A methionine on one strand of the target, the [ribosomal protein bS18]-alanine N-acetyltransferase of Pseudoalteromonas, lies against the tail of a 63-residue minibinder, whose two helices rest on other parts of the site. Every structure and binding outcome described here is computed rather than measured.

Target sequence: MATDLIVKLDQTYLHNLMAIEQQCHAFPMSEKLMASCLSGRYSAYGCLQSNALQGFYILEQVGPDYTLMDICVSPENQGKGLAKAMLTHLLGVVKAANGENVFLEVRQSNQAAIHLYTTFDFVETGVRKNYYPSESGREDAILMALSF

Starting binder: RAIFTSYPDFLRPFGKLFRKLAKKLGYDPADPGSPAARELERRRRRVYAHELRRARAPEPPRA

In silico complex, binder last:
Amino acid sequence: MATDLIVKLDQTYLHNLMAIEQQCHAFPMSEKLMASCLSGRYSAYGCLQSNALQGFYILEQVGPDYTLMDICVSPENQGKGLAKAMLTHLLGVVKAANGENVFLEVRQSNQAAIHLYTTFDFVETGVRKNYYPSESGREDAILMALSF
Amino acid sequence: RAIFTSYPDFLRPFGKLFRKLAKKLGYDPADPGSPAARELERRRRRVYAHELRRARAPEPPRA
Repeated sequence: MATDLIVKLDQTYLHNLMAIEQQCHAFPMSEKLMASCLSGRYSAYGCLQSNALQGFYILEQVGPDYTLMDICVSPENQGKGLAKAMLTHLLGVVKAANGENVFLEVRQSNQAAIHLYTTFDFVETGVRKNYYPSESGREDAILMALSF
Repeated sequence: RAIFTSYPDFLRPFGKLFRKLAKKLGYDPADPGSPAARELERRRRRVYAHELRRARAPEPPRA
């Protein structure tokens, strides 16, 4: 099943995570910040095929509240349903832990991701004006949430 | 940036989220003292507390 292909990642995947992060985001997180997302209140999960990382997501937990901090599929593996598989897995993790809410923030321009989140029953809950850096200055963030 | 001055101001933009939650909980507006009604209010207050914490010192997600 899709969840059987997705595993929790530890520090040994740091450089693989950074490679995908840099391919997916014009303004990627730093290696130091990525390393901090592999422990504590953060967890990283990844799609592996023959020990090759194809994509990942990062989830923060604070009590029953979860935040999707990042989700990336490497360009050569896009269009294969991996983001959908990772979201399915993520919601399974939250549900199994008796989580109550999942929050996320996404660039207004990322309409494909917004559409995907909507198909998983996320709803828009607000806007943060000029939140993200962009080539032309700043870009709004759309706030979305799902409650179990 | 979402800034909320009070709980009633907060509820407005979260309406769709809480309507979906109310349906999942079996909330009936004709029975405002029910366990479902109390749980819905508890859940709304928790989302509010989360949003207040994020407004103070947010680290930007990249989702």

Each trial changes the template, meaning the best binder so far. Changed residues always belong to the binder, and their contact partners to the target.

The first trial, p.Arg46Lys + p.Val47Ala, alters helix 2, where Arg46 touches Pro64 and pairs with Asp65, and Val47 rests on Phe103. Relative to the template, this makes a far poorer predicted binder. Both replacements only graze the target, and salt bridges from binder Lys20 and Arg53 disappear. The shorter side chains probably lack reach, although their effects cannot be separated.

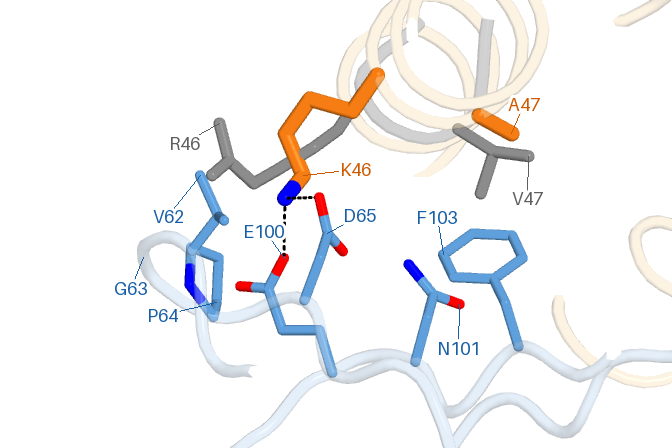
The p.Arg46Lys + p.Val47Ala changes, old side chains gray and new orange, with target Pro64, Asp65 and Phe103 in blue. Each close-up shows one of several predicted models, with close polar atoms joined by dashes; some don't hold up in repeat predictions, and the text doesn't count them.

In p.Lys20Glu + p.Glu59Leu, the helix 1 lysine pairs with Asp121 and touches Val123, while the tail glutamate brushes Met69 and Tyr131. The variant shows essentially unchanged predicted binding and is set aside. Glu20 holds no steady contact, whereas Leu59 meets Leu33, so a hydrophobic gain may offset a lost salt bridge.

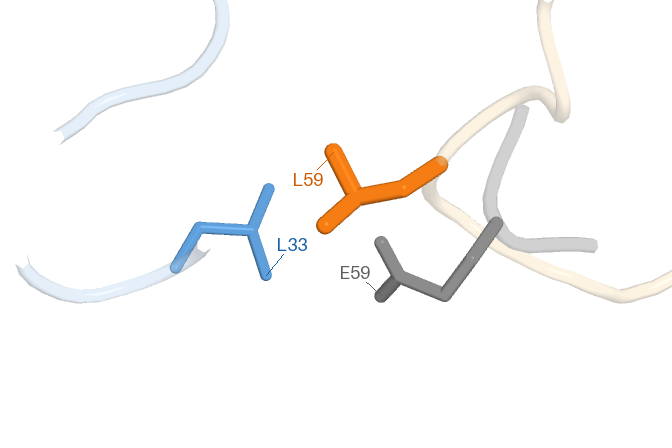
The p.Glu59Leu change beside target Leu33.

Next, p.Ala2Pro + p.Glu59Phe replaces a loop alanine without a steady partner and the same loosely engaged glutamate. The pair improves predicted binding and enters the template. Pro2 remains free, but Phe59 settles against Leu33, Cys37, Tyr42 and Met69. This largely nonpolar patch plausibly prefers a ring to a charge, though neither change is tested alone.

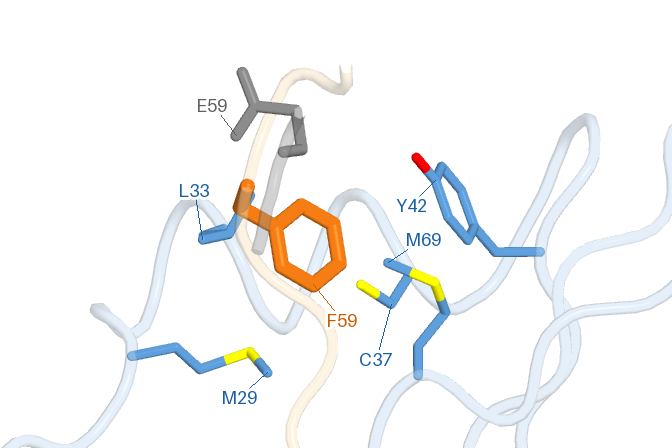
The p.Glu59Phe change among target Met29, Leu33, Cys37, Tyr42 and Met69.

The change p.Arg54Phe removes a helix 2 arginine that pairs with Glu105 and lies near the like-charged Arg128. The computed verdict is strongly destabilizing for binding. Phe54 leans on Arg128, but the salt bridge is gone and the tail loses packing against target Tyr117 and Tyr132. Relieving repulsion apparently cannot repay these losses.

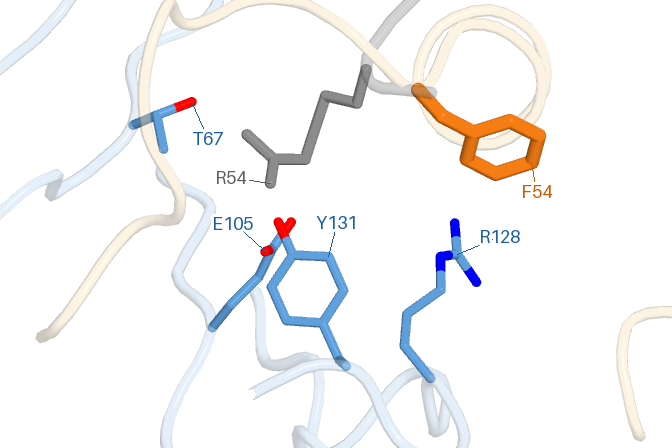
The p.Arg54Phe change with target Thr67, Glu105, Arg128 and Tyr131.

Both ends change in p.Arg1Gln + p.Arg62Asn. Arg1 skims Arg128 and Lys129; Arg62 pairs with Glu21, touches His25, Asp70 and Tyr132, and hydrogen-bonds to the backbones of Phe27 and Met69. The result is a roughly equivalent predicted binder, and the template stands. Gln1 is free, while Asn62 keeps Tyr132 and the backbone bond to Met69, suggesting that the main chain matters more here than the charge.

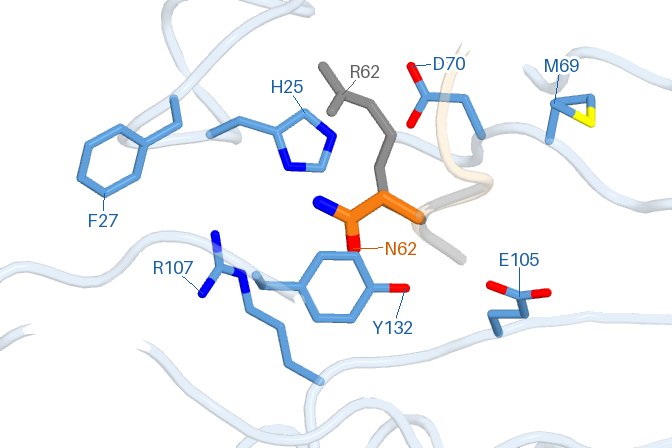
The p.Arg62Asn change near target His25, Phe27, Met69, Asp70 and Tyr132.

The changes p.Val47Tyr + p.His50Ile replace two helix 2 residues lying on Phe103. This variant shows about the same modelled binding and is not retained. Both replacements still cover the ring, and Ile50 adds Asp65, while binder Arg46 trades packing for a salt bridge to target Glu100. Phe103 seems to accept varied partners that reach it.

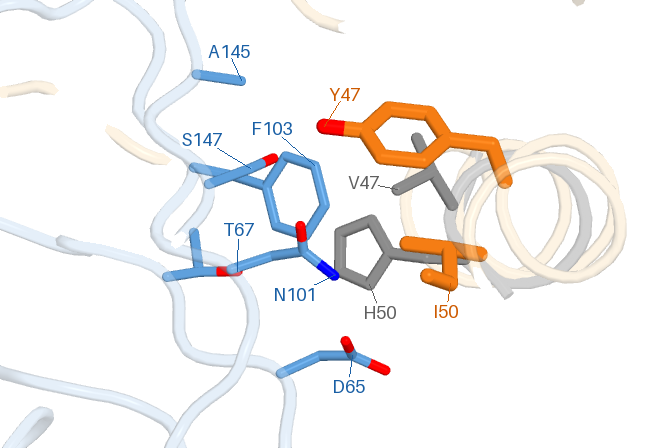
The p.Val47Tyr + p.His50Ile changes with target Asp65, Asn101 and Phe103.

In p.Arg46Met + p.Ala63Ser, the arginine engages Asp65, Pro64 and the Val62 backbone; the terminal alanine nestles against Leu68, Leu104 and Tyr117, its backbone bonding to Glu105 and Tyr117. Together, the changes impair predicted binding. Met46 keeps only Pro64, and Ser63 gains a hydrogen bond to the Leu68 backbone but leaves Leu104. Either the lost charge or the added polarity could be responsible.

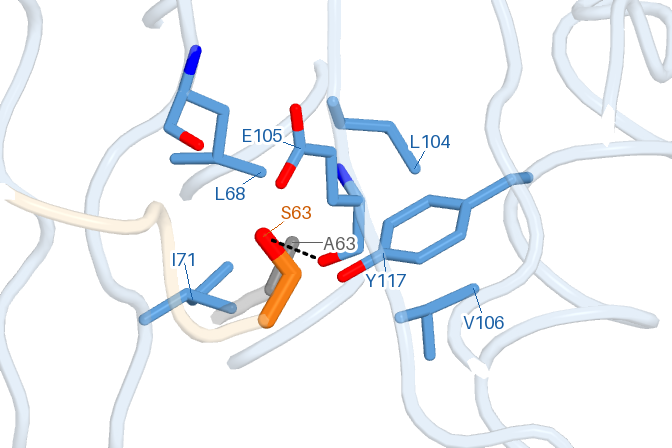
The p.Ala63Ser change among target Leu68, Leu104, Glu105 and Tyr117.

The change p.Pro13Ile replaces a helix 1 proline that grazes Glu124 and Thr125. It is predicted to stabilize binding and is carried forward. Ile13 itself only brushes Thr125; elsewhere, binder Ile3 gains target Gly126 and binder Lys20 loses its salt bridge. These contacts do not explain the gain, though removing proline may favor the helix.

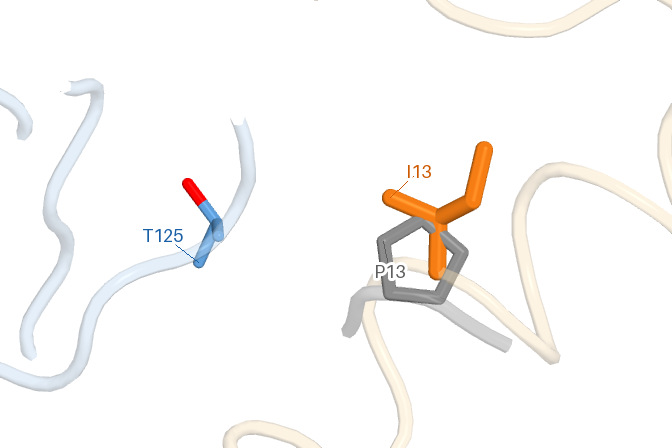
The p.Pro13Ile change beside target Thr125.

With p.Arg43Tyr, helix 2 exchanges an arginine that pairs with Glu100 and hydrogen-bonds to the backbones of Glu100 and Phe148. This makes a much poorer predicted binder than the template. Tyr43 bonds to Asn101 instead, and binder Ile3 and Leu17 lose some packing. A single hydroxyl probably cannot replace a charged group with several hydrogen-bond donors.

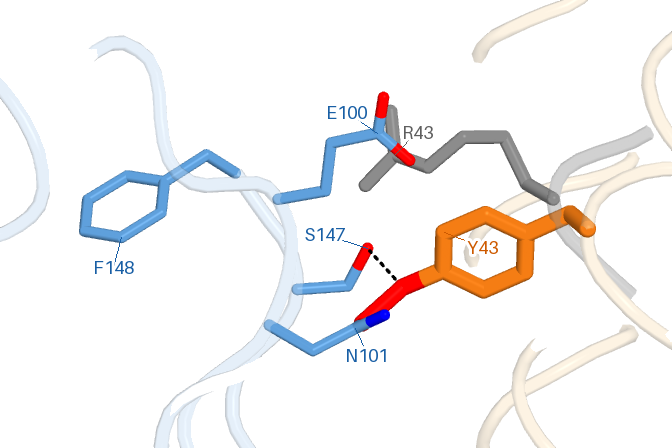
The p.Arg43Tyr change with target Glu100, Asn101 and Phe148.

The pair p.Pro35Ala + p.Ala57Glu alters helix 2 and the tail, at positions without steady target contacts. The variant shows improved predicted binding and becomes the template. Ala35 stays free, Glu57 forms a salt bridge with Arg41, and binder Arg54 gains packing against target Thr67. The new charge pair is a plausible cause, but is not isolated.

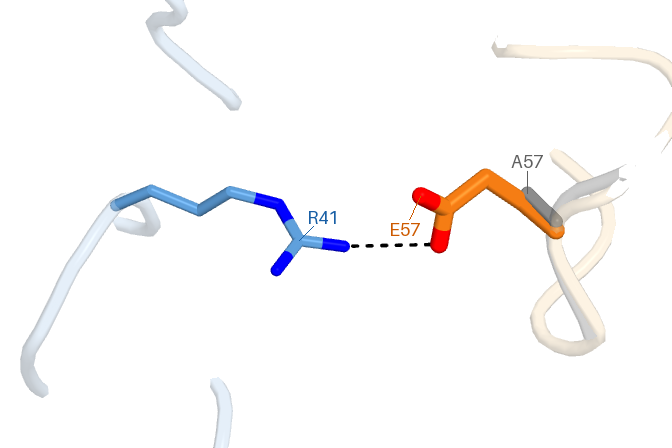
The p.Ala57Glu change beside target Arg41.

In p.Leu17Arg + p.Ala63Met, the helix 1 leucine covers Val123, Thr125 and Ala145 through Ser147, while the alanine sits against Leu68, Leu104 and Tyr117. Introducing both severely impairs modelled binding. Arg17 hydrogen-bonds to Asn101 and Ser147, but neighboring binder lysines leave target Val123. Met63 touches Leu68 and Ile71, its backbone bond moving from Glu105 to Arg107. Either larger side chain may fit poorly.

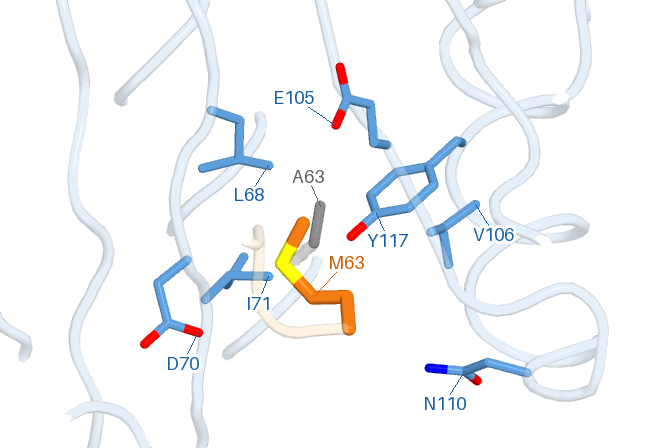
The p.Ala63Met change among target Leu68, Ile71, Glu105 and Tyr117.

The change p.Val47Ile slightly enlarges a residue resting on Phe103. The computed verdict is about neutral, so valine stays. Ile47 keeps Phe103 and adds Asn101, suggesting that further contact brings little once the ring is covered.

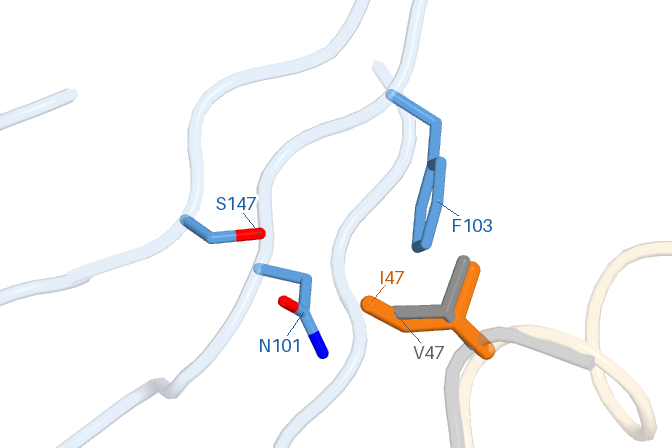
The p.Val47Ile change with target Asn101, Phe103 and Ser147.

Next, p.Lys16Arg + p.Glu57Trp replaces a helix 1 lysine touching Val123 and the glutamate paired with Arg41. Compared with the template, this gives a far weaker predicted binder. Arg16 retains Val123, but Trp57 lies against Glu60, and binder Arg53 and Arg54 lose polar links to target Glu60 and Thr67, respectively. Disruption of this charged network is a likely explanation, although Arg16 may contribute.

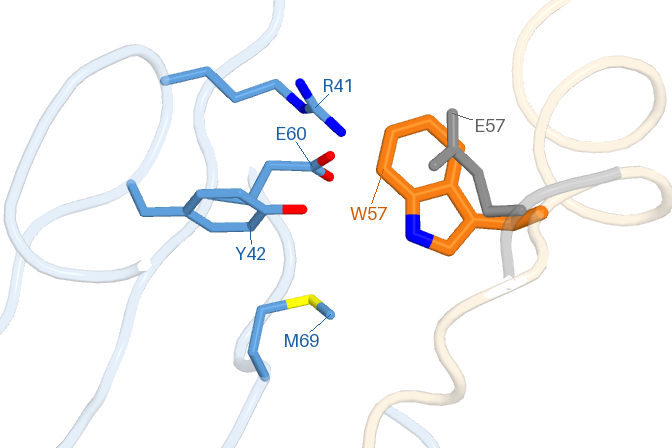
The p.Glu57Trp change near target Arg41, Tyr42 and Glu60.

In p.Phe14His + p.Phe59Met, the first ring, on helix 1, touches Thr125, and the second covers Met29, Leu33, Cys37, Tyr42 and Met69. The variant shows little difference in predicted binding and is not adopted. His14 keeps Thr125, and Met59 keeps every partner except Met29, so the patch appears not to require an aromatic residue.

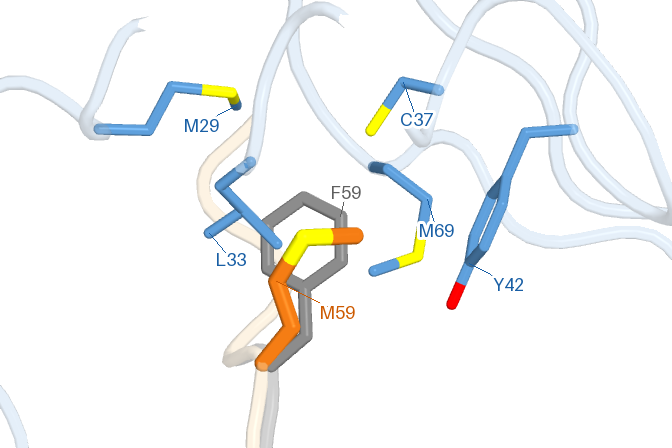
The p.Phe59Met change among target Met29, Leu33, Cys37, Tyr42 and Met69.

The pair p.Arg53Pro + p.Ala63Ile replaces a helix 2 arginine that pairs with Glu60 and touches Val62, and the alanine against Leu68, Leu104 and Tyr117. It greatly impairs predicted binding. The binder shifts on the target, with Pro53 disengaged and Ile63 merely skimming Asp70. Proline may distort the helix, and branched isoleucine may crowd the terminal site.

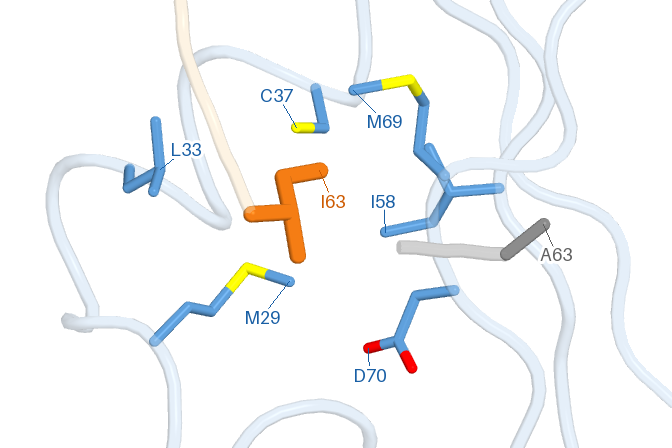
The p.Ala63Ile change, with the old binder laid onto the new pose, near target Met69 and Asp70.

The change p.Phe59Leu acts alone on the ring covering the patch around target Leu33. It is predicted to be roughly neutral, and phenylalanine remains. Leu59 holds Leu33, Tyr42 and Met69, which apparently suffices. This supports the idea that p.Lys20Glu masked a benefit of leucine earlier.

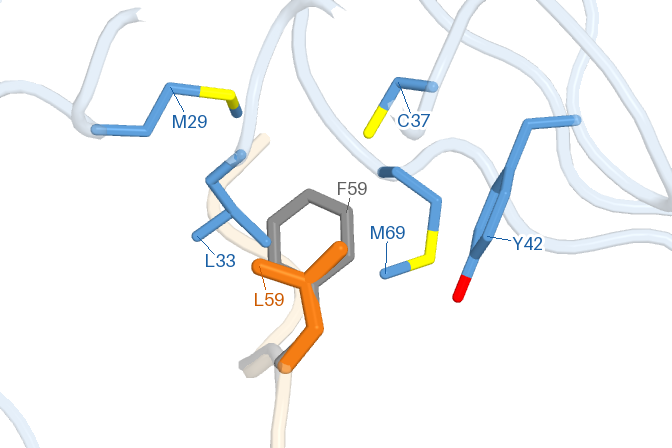
The p.Phe59Leu change with target Met29, Leu33, Cys37, Tyr42 and Met69.

With p.Phe14Val, a smaller side chain replaces the ring on Thr125. The result is a predicted binder comparable to the template, which is kept. Val14 still touches Thr125, so this contact seems to need little bulk.

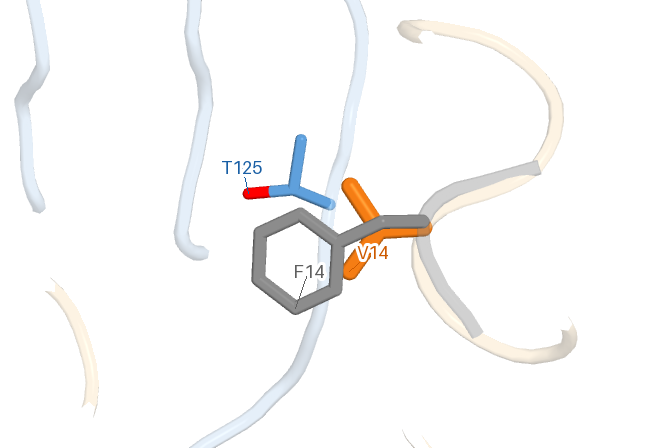
The p.Phe14Val change beside target Thr125.

The changes p.Ala35Pro + p.Ala49Gln affect two helix 2 alanines with no steady partners. The variant shows essentially unchanged computed binding and is not kept. Neither replacement engages the target. Since proline returns without evident cost, Glu57 becomes the likelier source of the earlier joint gain.

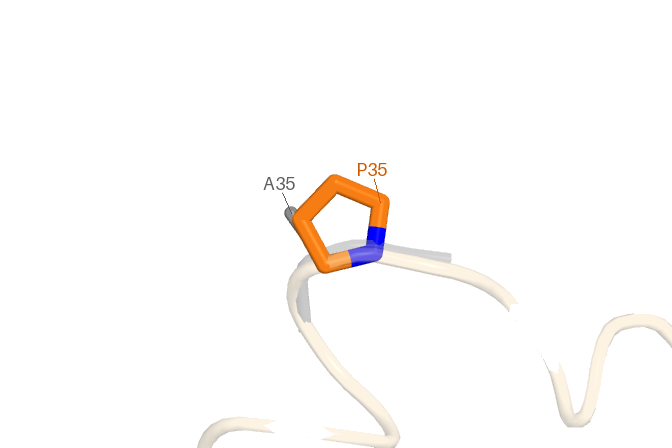
The p.Ala35Pro change, with no target residue near enough to draw.

The best design overall carries p.Ala2Pro + p.Pro13Ile + p.Pro35Ala + p.Ala57Glu + p.Glu59Phe. It is predicted to bind far better than the starting binder, through a confidently modelled interface.

Final binder: RPIFTSYPDFLRIFGKLFRKLAKKLGYDPADPGSAAARELERRRRRVYAHELRRAREPFPPRA

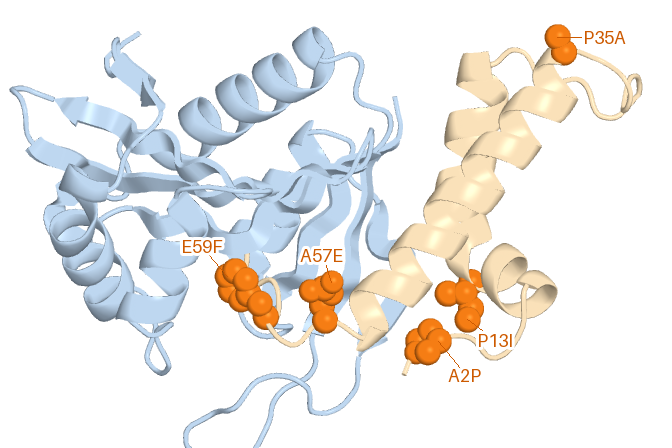
The final complex, target pale blue and binder pale orange, with side chains that differ from the start as orange spheres.

In the binder's tail, the predictions favor an acidic residue at 57 facing target Arg41, and a sizeable hydrophobic one at 59, where phenylalanine, methionine and leucine serve similarly. They also favor backbone hydrogen bonds from positions 62 and 63, with a small alanine at the end. Along helix 2, they favor arginines at 43, 46, 53 and 54 against the target's acidic groups, and at least valine's reach at 47 to cover target Phe103. On helix 1, they favor leucine at 17 and isoleucine over proline at 13, while position 14 is permissive.

The clearest changes to avoid are aromatic replacements of binder Arg43 and Arg54. On the less certain evidence of paired changes, the predictions also disfavor shortening 46 and 47, a charge at 17, proline at 53, tryptophan at 57 and enlarging the terminal alanine.